Side-chain replacements in a minibinder against Pandoraea nitrate reductase

The target was nitrate reductase from Pandoraea, or possibly one domain of it.

Target sequence: MHLYQRLPIFVFEIEACENLKYITMAIRFNLDRNGQHLSLADWQRLPYEARETLASCVPGDEDFAARLEEIARTHLGQEVARSVDPAPTAWQDANALPPGLLRQCELADLLPPDVGNWGTLTPFRRYVLAKLSRRDTLNHCFVPAMLEFGLAQTQAEL

Starting binder sequence: MSKARKEIYEKFKKAHEEKDIKRLRETLEELMKKAQKNRSAFIALNNYVNKELFGGKNVEDYVRQ

A model of the two together, with the target as the first chain:
Amino acid sequence: MHLYQRLPIFVFEIEACENLKYITMAIRFNLDRNGQHLSLADWQRLPYEARETLASCVPGDEDFAARLEEIARTHLGQEVARSVDPAPTAWQDANALPPGLLRQCELADLLPPDVGNWGTLTPFRRYVLAKLSRRDTLNHCFVPAMLEFGLAQTQAEL
Amino acid sequence: MSKARKEIYEKFKKAHEEKDIKRLRETLEELMKKAQKNRSAFIALNNYVNKELFGGKNVEDYVRQ
């Protein structure tokens, strides 16, 4: 618990990232920025301290790719795989809501957020919502993330 | 207000009065779990907590500090 106060981990992901058992959103951002892939199985093969080192990298850390290559070589005996799927890019436009986000809002019975409020999010927070809204079914973290970022509105509020 | 929502609100109020950041965070986790299953009611509760206890600011940002 005290560890999560020091790491770039959102409240909505604390339970999932208990003892760093799952890859954090900050790590996913850094992987996507560098075209790198790390499977959950390989993540879980890393010793805890190596996982903590990667989890402590802030979103956009310029050293992330090199640290992951060293950790993968040392602890997994392998090179870091390249991502084969394109990362979401719609979050880069601060002036337009991603279509996937709008679909997840509809599935969750949320009002579409104000574009201005979307635009005031950090790039990392916009990435998170885009990442959580990639699928055709409601992501179980989408509503919690919208709440945490101050964008969740229902008709009852109006 | 339902019994579950009243109980969560009172936890926020007490934790805020005591400046207990750990308890605020734990209560937020509870609220977020319930919002996954009963979205409208618990989203409204989160917004009410922000309005009544945090001056309109987002409690989720408050506990991160």
């Amino acid at each position: 618990m005290h560890l999560y106060q020091r790491l770039p981990i959102f409240v909505f992901e604390i339970e999932a990232c208990e003892n760093l058992k799952y890859i954090t959103m900050a790590i996913r951002f850094n992987l996507d920025r560098n075209g790198q892939h790390l499977s959950l199985a390989d993540w879980q093969r890393l010793p805890y301290e190596a996982r903590e080192t990667l989890a402590s990298c802030v979103p956009g850390d310029e050293d992330f790719a090199a640290r992951l290559e060293e950790i993968a070589r040392t602890h997994l005996g392998q090179e870091v795989a390249r991502s084969v799927d394109p990362a979401p890019t719609a979050w880069q436009d601060a002036n337009a809501l991603p279509p996937g986000l709008l679909r997840q809002c509809e599935l969750a019975d949320l009002l579409p957020p104000d574009v201005g409020n979307w635009g005031t999010l950090t790039p990392f927070r916009r990435y998170v919502l885009a990442k959580l809204s990639r699928r055709d079914t409601l992501n179980h973290c989408f509503v919690p993330a919208m709440l945490e970022f101050g964008l969740a509105q229902t008709q009852a509020e109006l | 207000m339902s019994k579950a929502r009243k109980e969560i609100y009172e936890k926020f109020k007490k934790a805020h009065e005591e400046k207990d950041i750990k308890r605020l965070r734990e209560t937020l986790e509870e609220l977020m779990k319930k919002a996954q299953k009963n979205r409208s009611a618990f989203i409204a509760l989160n917004n009410y907590v922000n309005k009544e206890l945090f001056g309109g600011k987002n409690v989720e940002d408050y506990v991160r500090q």

All structures, and all verdicts on whether binding rose, fell or held steady, were computed rather than measured.

The first design made the replacement E60A in helix 4 of the starting binder, the initial reference. In summary, it was a large predicted improvement. Both the glutamate and the alanine lay against target E148, so the replacement probably relieved repulsion between two acidic side chains while preserving the contact. Binder R25 and L28 also gained contact with target V11, and binder N58 formed a hydrogen bond to the backbone of target L147. This design became the reference.

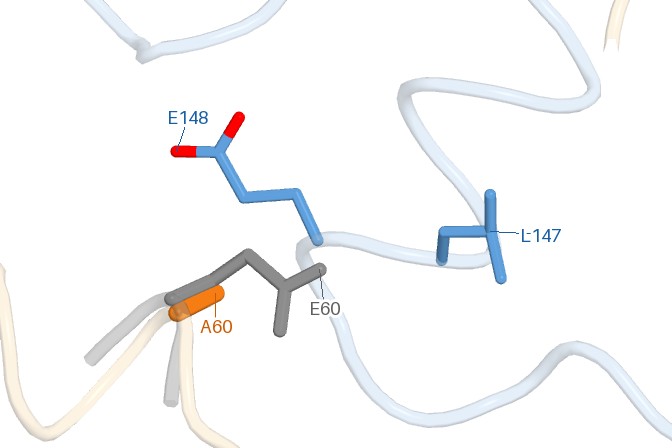
E60A beside target L147 and E148, with the old side chain gray, the new one orange and target residues blue. Only one of the repeated predictions is pictured each time, with dashes for its possible hydrogen bonds; some don't hold up in repeat predictions, and the text doesn't count them.

With I43A, in helix 3, the binder was predicted to bind far less tightly. The isoleucine had rested against target L110, V143, L147, A152 and T154, a mostly nonpolar patch. The alanine design could not be placed reliably on the target, suggesting that this reference depended on the packing supplied by the larger side chain. The reference was retained.

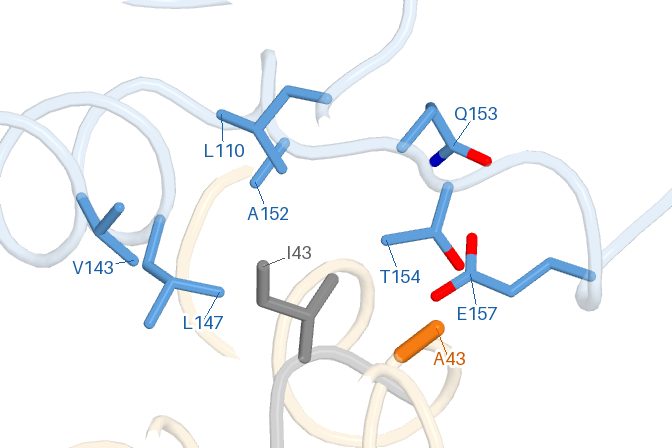
I43A overlaid on the reference pose, among target L110, V143, L147, A152 and T154.

The bottom line on A44I was that predicted binding was unaffected. The alanine in helix 3 had only grazed target E157, whereas isoleucine packed against it. Other contacts disappeared, including those of binder R39 with target L138 and binder I43 with target L110, perhaps offsetting the gain. The replacement was not kept.

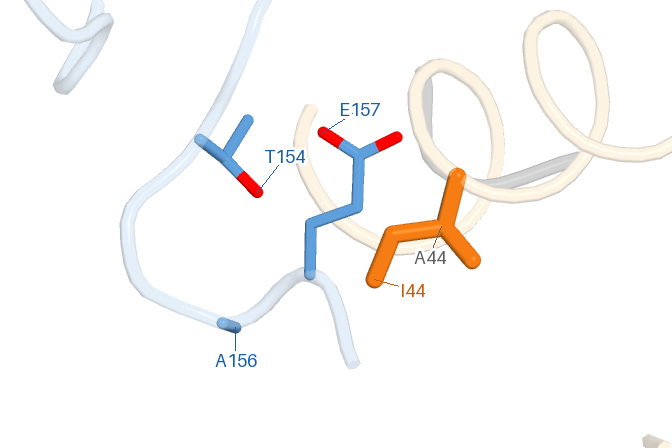
A44I near target T154, A156 and E157.

Taken on its own, D61E appeared neutral for modelled binding. Aspartate and glutamate at this helix 4 position both formed a salt bridge with target R125, so the charge pair seemed to accommodate an extra methylene group without profiting from it. The reference kept its aspartate.

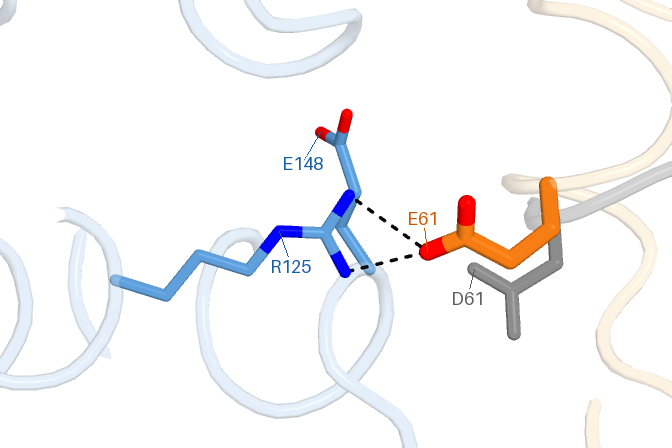
D61E beside target R125 and E148.

R39K, in helix 3, amounted to a neutral change in the predictions. Lysine preserved the arginine's packing against target A108, L138 and V143 but lacked its hydrogen bond to the backbone of A108. That bond therefore seemed dispensable, with the hydrocarbon stem of either side chain serving about equally well. The reference was unchanged.

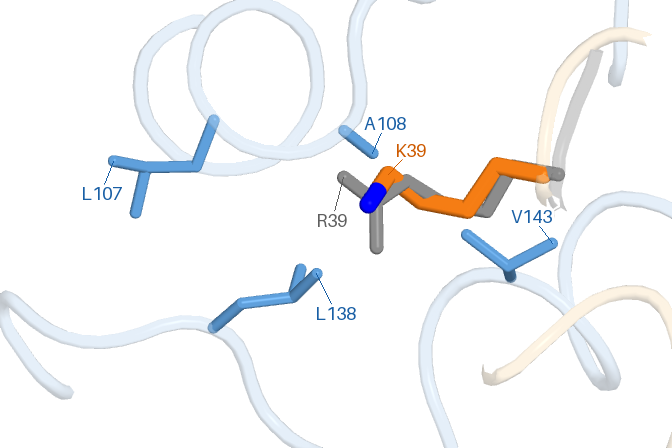
R39K with target L107, A108, L138 and V143.

With R39E/I43W, the binder was expected to hold the target much more weakly. Binder R39 and I43 had together covered a largely hydrophobic surface that included target A108, V143 and L147, and no dependable pose emerged for their replacements. A carboxylate may have suited that surface poorly, or tryptophan may have been too bulky, but the effects could not be separated. Neither was kept.

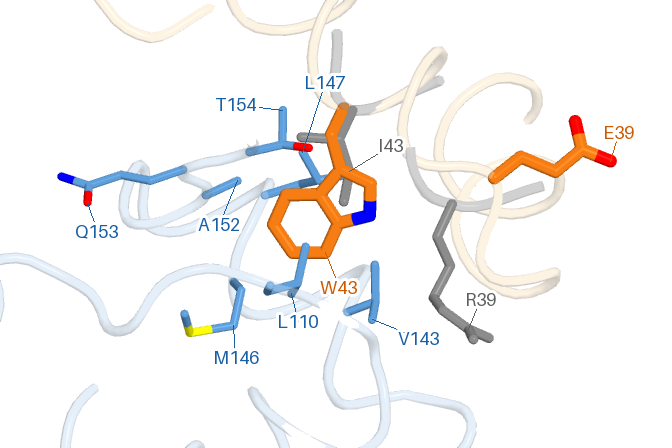
R39E/I43W, with target residues including L110, V143, M146, L147 and A152.

For R25V, in helix 2, the bottom line was improved predicted binding. Arginine had contacted target Y4, V11 and I14, and valine retained Y4 and V11. A compact, uncharged side chain plausibly suited these hydrophobic neighbors better. Elsewhere, binder K22 reached target H2, while binder R39 and I43 lost some packing. The design carrying E60A and R25V became the reference.

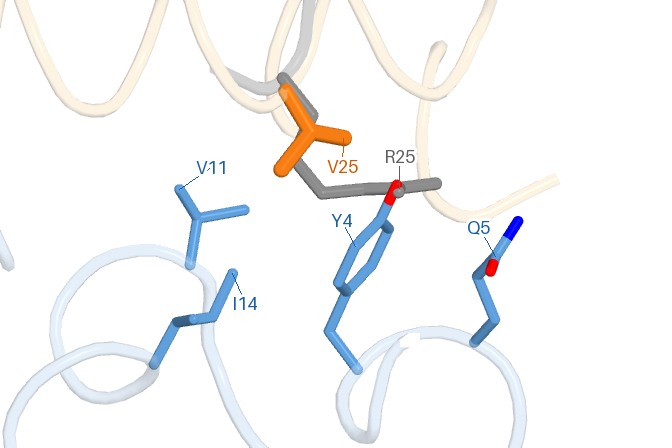
R25V among target Y4, Q5, V11 and I14.

Taken as a pair, R39M/A44L was predicted to disfavor binding. Methionine stayed against target A108 and V143 without the arginine's backbone hydrogen bond, and leucine turned a marginal contact with target E157 into packing on T154, A156 and E157. The contacts did not readily explain the loss, since R39K had given up the same bond without penalty. The pair was discarded.

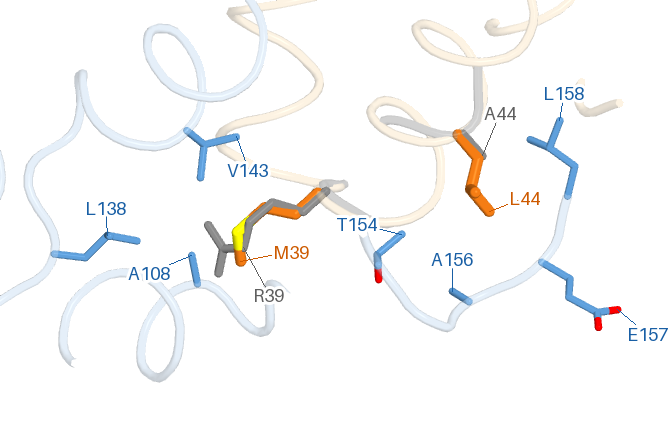
R39M/A44L, with target residues including A108, V143, T154, A156 and E157.

V25A/R64T was, in sum, a neutral change in computed binding. Alanine at binder position 25 kept target Y4 but no longer reached V11. In helix 4, binder R64 had formed a salt bridge with target E148 while lying close to the like charge of target R125; threonine exchanged both for contact with target F10. Gains and losses may have balanced, and the reference stood.

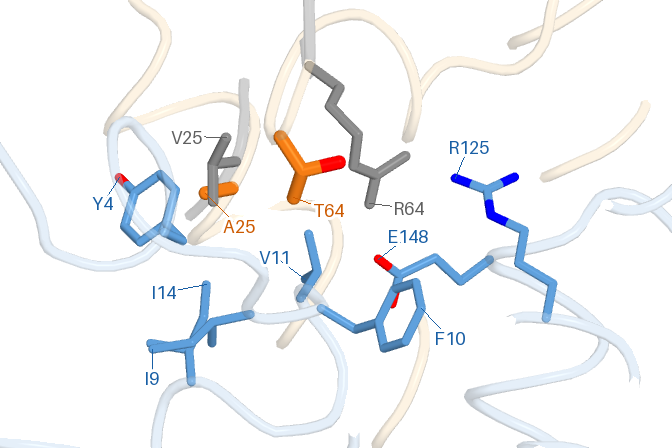
V25A/R64T, with target residues including Y4, F10, V11, R125 and E148.

With R39P/I43A, the binder appeared to bind more tightly in the prediction. Proline gave up the hydrogen bond to target A108, kept the packing on A108 and V143, and added L110. Alanine touched target T154, where isoleucine had met L147 and A152. The binder's N-terminal region also joined in: M1 and R5 lay against target L158, and R5 bonded to the backbone of target E157.

I43A alone had been very damaging in an earlier reference, so its effect evidently depended on its surroundings. Proline is often accommodated near the start of a helix, and the two smaller residues may have let helix 3 settle differently against the target. Proline was never tested alone, however, so the credit belonged to the pair. Both entered the reference.

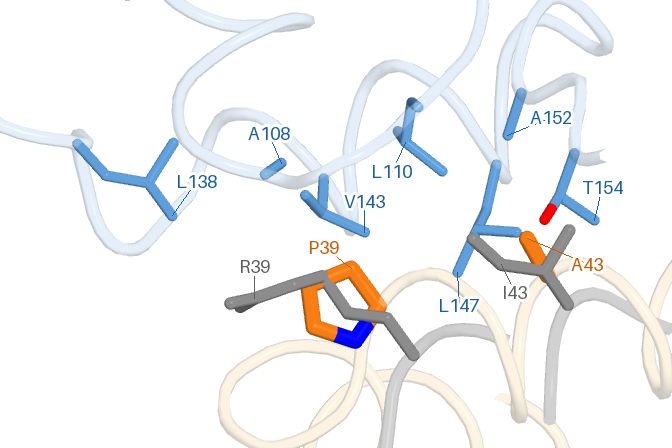
R39P/I43A, with target residues including A108, L110, V143, L147 and T154.

The verdict on A41V was no appreciable change in predicted binding. Alanine and valine at this helix 3 position each just brushed target A156, so the added bulk apparently found little to engage. The alanine stayed.

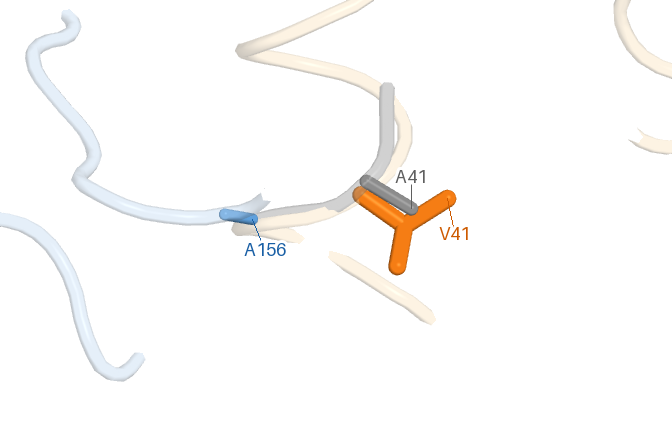
A41V beside target A156.

Taken together, L31K/D61I appeared to disfavor modelled binding strongly. Binder L31, in helix 2, had made only glancing contact with target L147, while binder D61 had paired with target R125. The new design had no trustworthy placement. Isoleucine could not supply that salt bridge, and lysine might have disturbed the binder's own hydrophobic packing, but this design did not distinguish the two explanations. It was set aside.

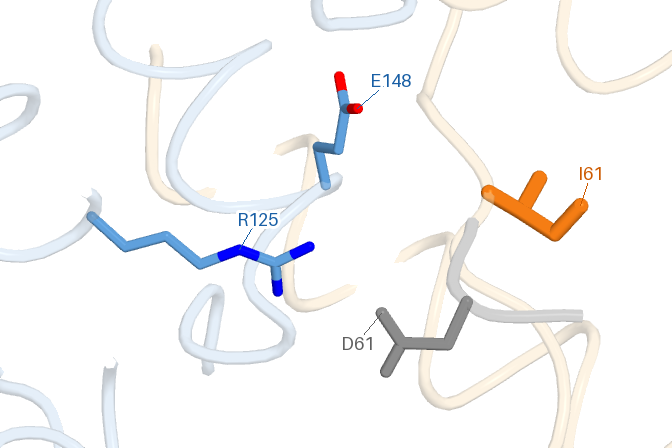
D61I overlaid on the reference pose, near target R125 and E148.

The summary for L31M was a predicted neutral change. The leucine's faint contact with target L147 gave way to no persistent target contact, while binder S40 gained a hydrogen bond to the backbone of target D109. Position 31 thus seemed to contribute little directly and to accept another hydrophobic residue. The reference kept its leucine.

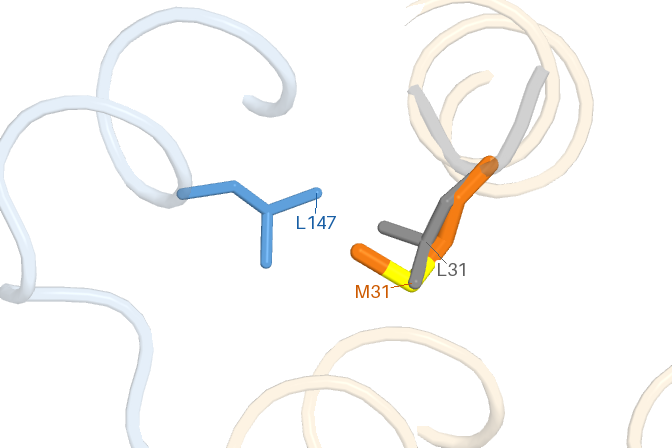
L31M near target L147.

With N47W, in helix 3, the binder was computed to bind about as tightly as before. Asparagine had skirted target A152 and T154, and tryptophan made no lasting contact at all. The large ring presumably added nothing because it found no target surface to cover. It was not adopted.

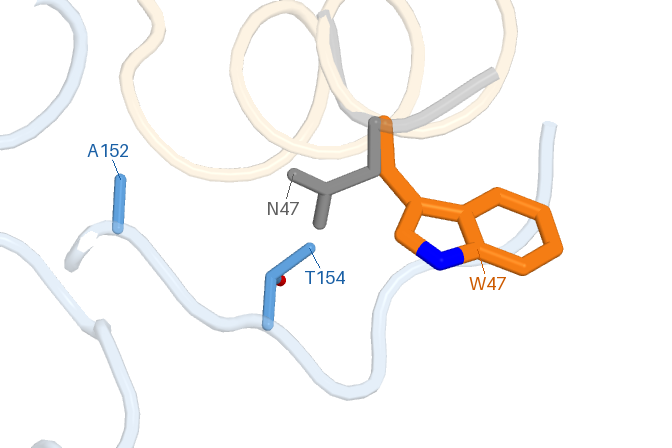
N47W near target A152 and T154.

The bottom line on A43M/V63N was much poorer predicted binding. Methionine contacted target L147 and A152 in place of T154. In helix 4, valine had lightly touched target Y4 and V11, and asparagine grazed only Y4. Binder E29 also lost target I14, and binder K33 lost its salt bridge with target E15. Either renewed bulk at position 43 or polarity at position 63 could have shifted helix 2. The reference was retained.

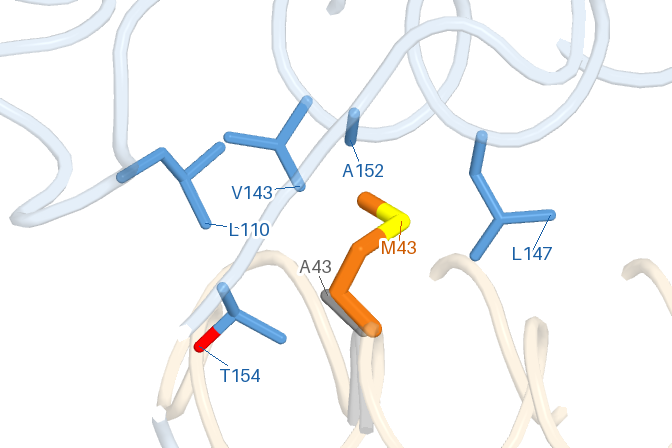
A43M among target L110, V143, L147, A152 and T154.

Considered jointly, A35S/D61G appeared binding-neutral in the models. Serine in helix 2 remained, like alanine, at the margin of target V143 and L147, and also brushed P144. Glycine abolished the salt bridge with target R125, but binder R64 no longer sat near that positive charge, and binder S40 gained hydrogen bonds to target D109. The bridge thus seemed expendable in this setting, which cast suspicion on the lysine in L31K/D61I without proving its role. Neither replacement was kept.

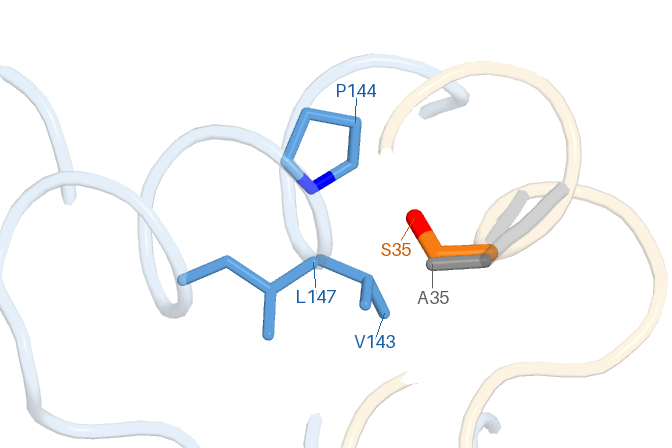
A35S beside target V143, P144 and L147.

R5G, in helix 1, came out as a neutral change in predicted binding. Glycine lost the arginine's hydrogen bond to the backbone of target E157 and its packing on L158, while binder S40 bonded to the backbone of target D109. The arginine's contacts were probably minor or compensated. The reference remained as it was.

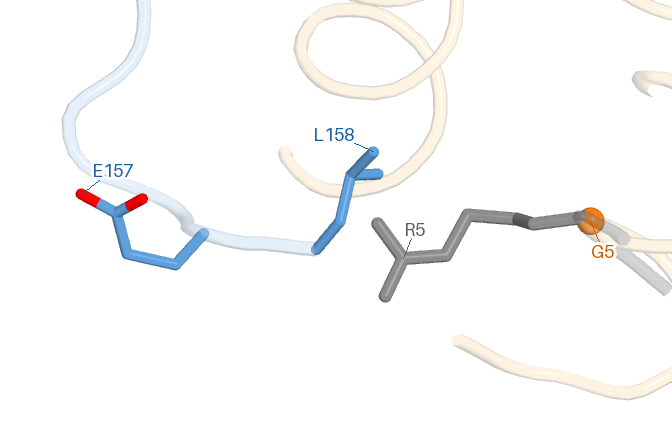
R5G near target E157 and L158.

The best design overall was therefore the reference carrying R25V/R39P/I43A/E60A. It was predicted to bind far better than the starting binder, and its interface was modelled with confidence.

Final binder sequence: MSKARKEIYEKFKKAHEEKDIKRLVETLEELMKKAQKNPSAFAALNNYVNKELFGGKNVADYVRQ

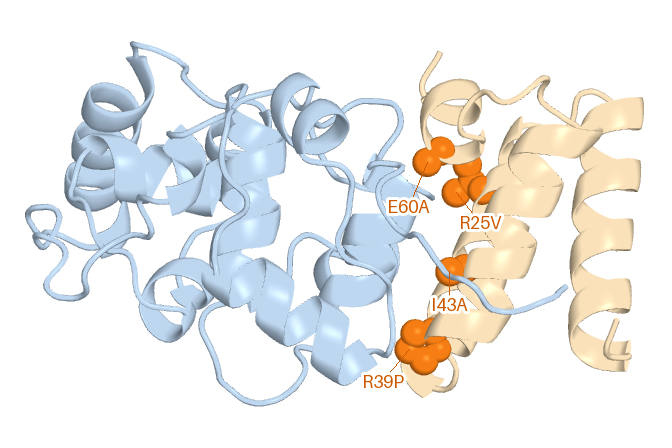
The whole final complex, with the target pale blue, the binder pale orange and side chains that differ from the start as orange spheres.

The predictions favored a binder that met this target's nonpolar surfaces with closely fitted hydrophobic side chains, supported by polar contacts. In helix 2, binder M32 lay against target V11, F12, P144 and E148, binder L28 against target V11, and a compact, uncharged residue at position 25 against target Y4. Binder K33 paired with target E15, and binder Q36 and N58 bonded to the backbones of target H140 and E148, respectively. Of these binder positions only 25 was varied, so the importance of the others was inferred from structure alone.

In helix 3, the predictions favored proline at 39 together with alanine at 43, facing target A108, L110, V143 and T154; with arginine at 39, isoleucine at 43 had fared far better than alanine. Binder N46 covered target L147, and binder L45 and Y48 met target L158. In helix 4, alanine was strongly preferred to glutamate at position 60, whereas the salt bridge from position 61 could be lost. The models argued against an acid opposite target E148, against changing position 43 without regard to 39, and, less certainly, against charged or polar residues at 31 and 63. Extra bulk at binder positions 41, 44 and 47 brought no predicted benefit.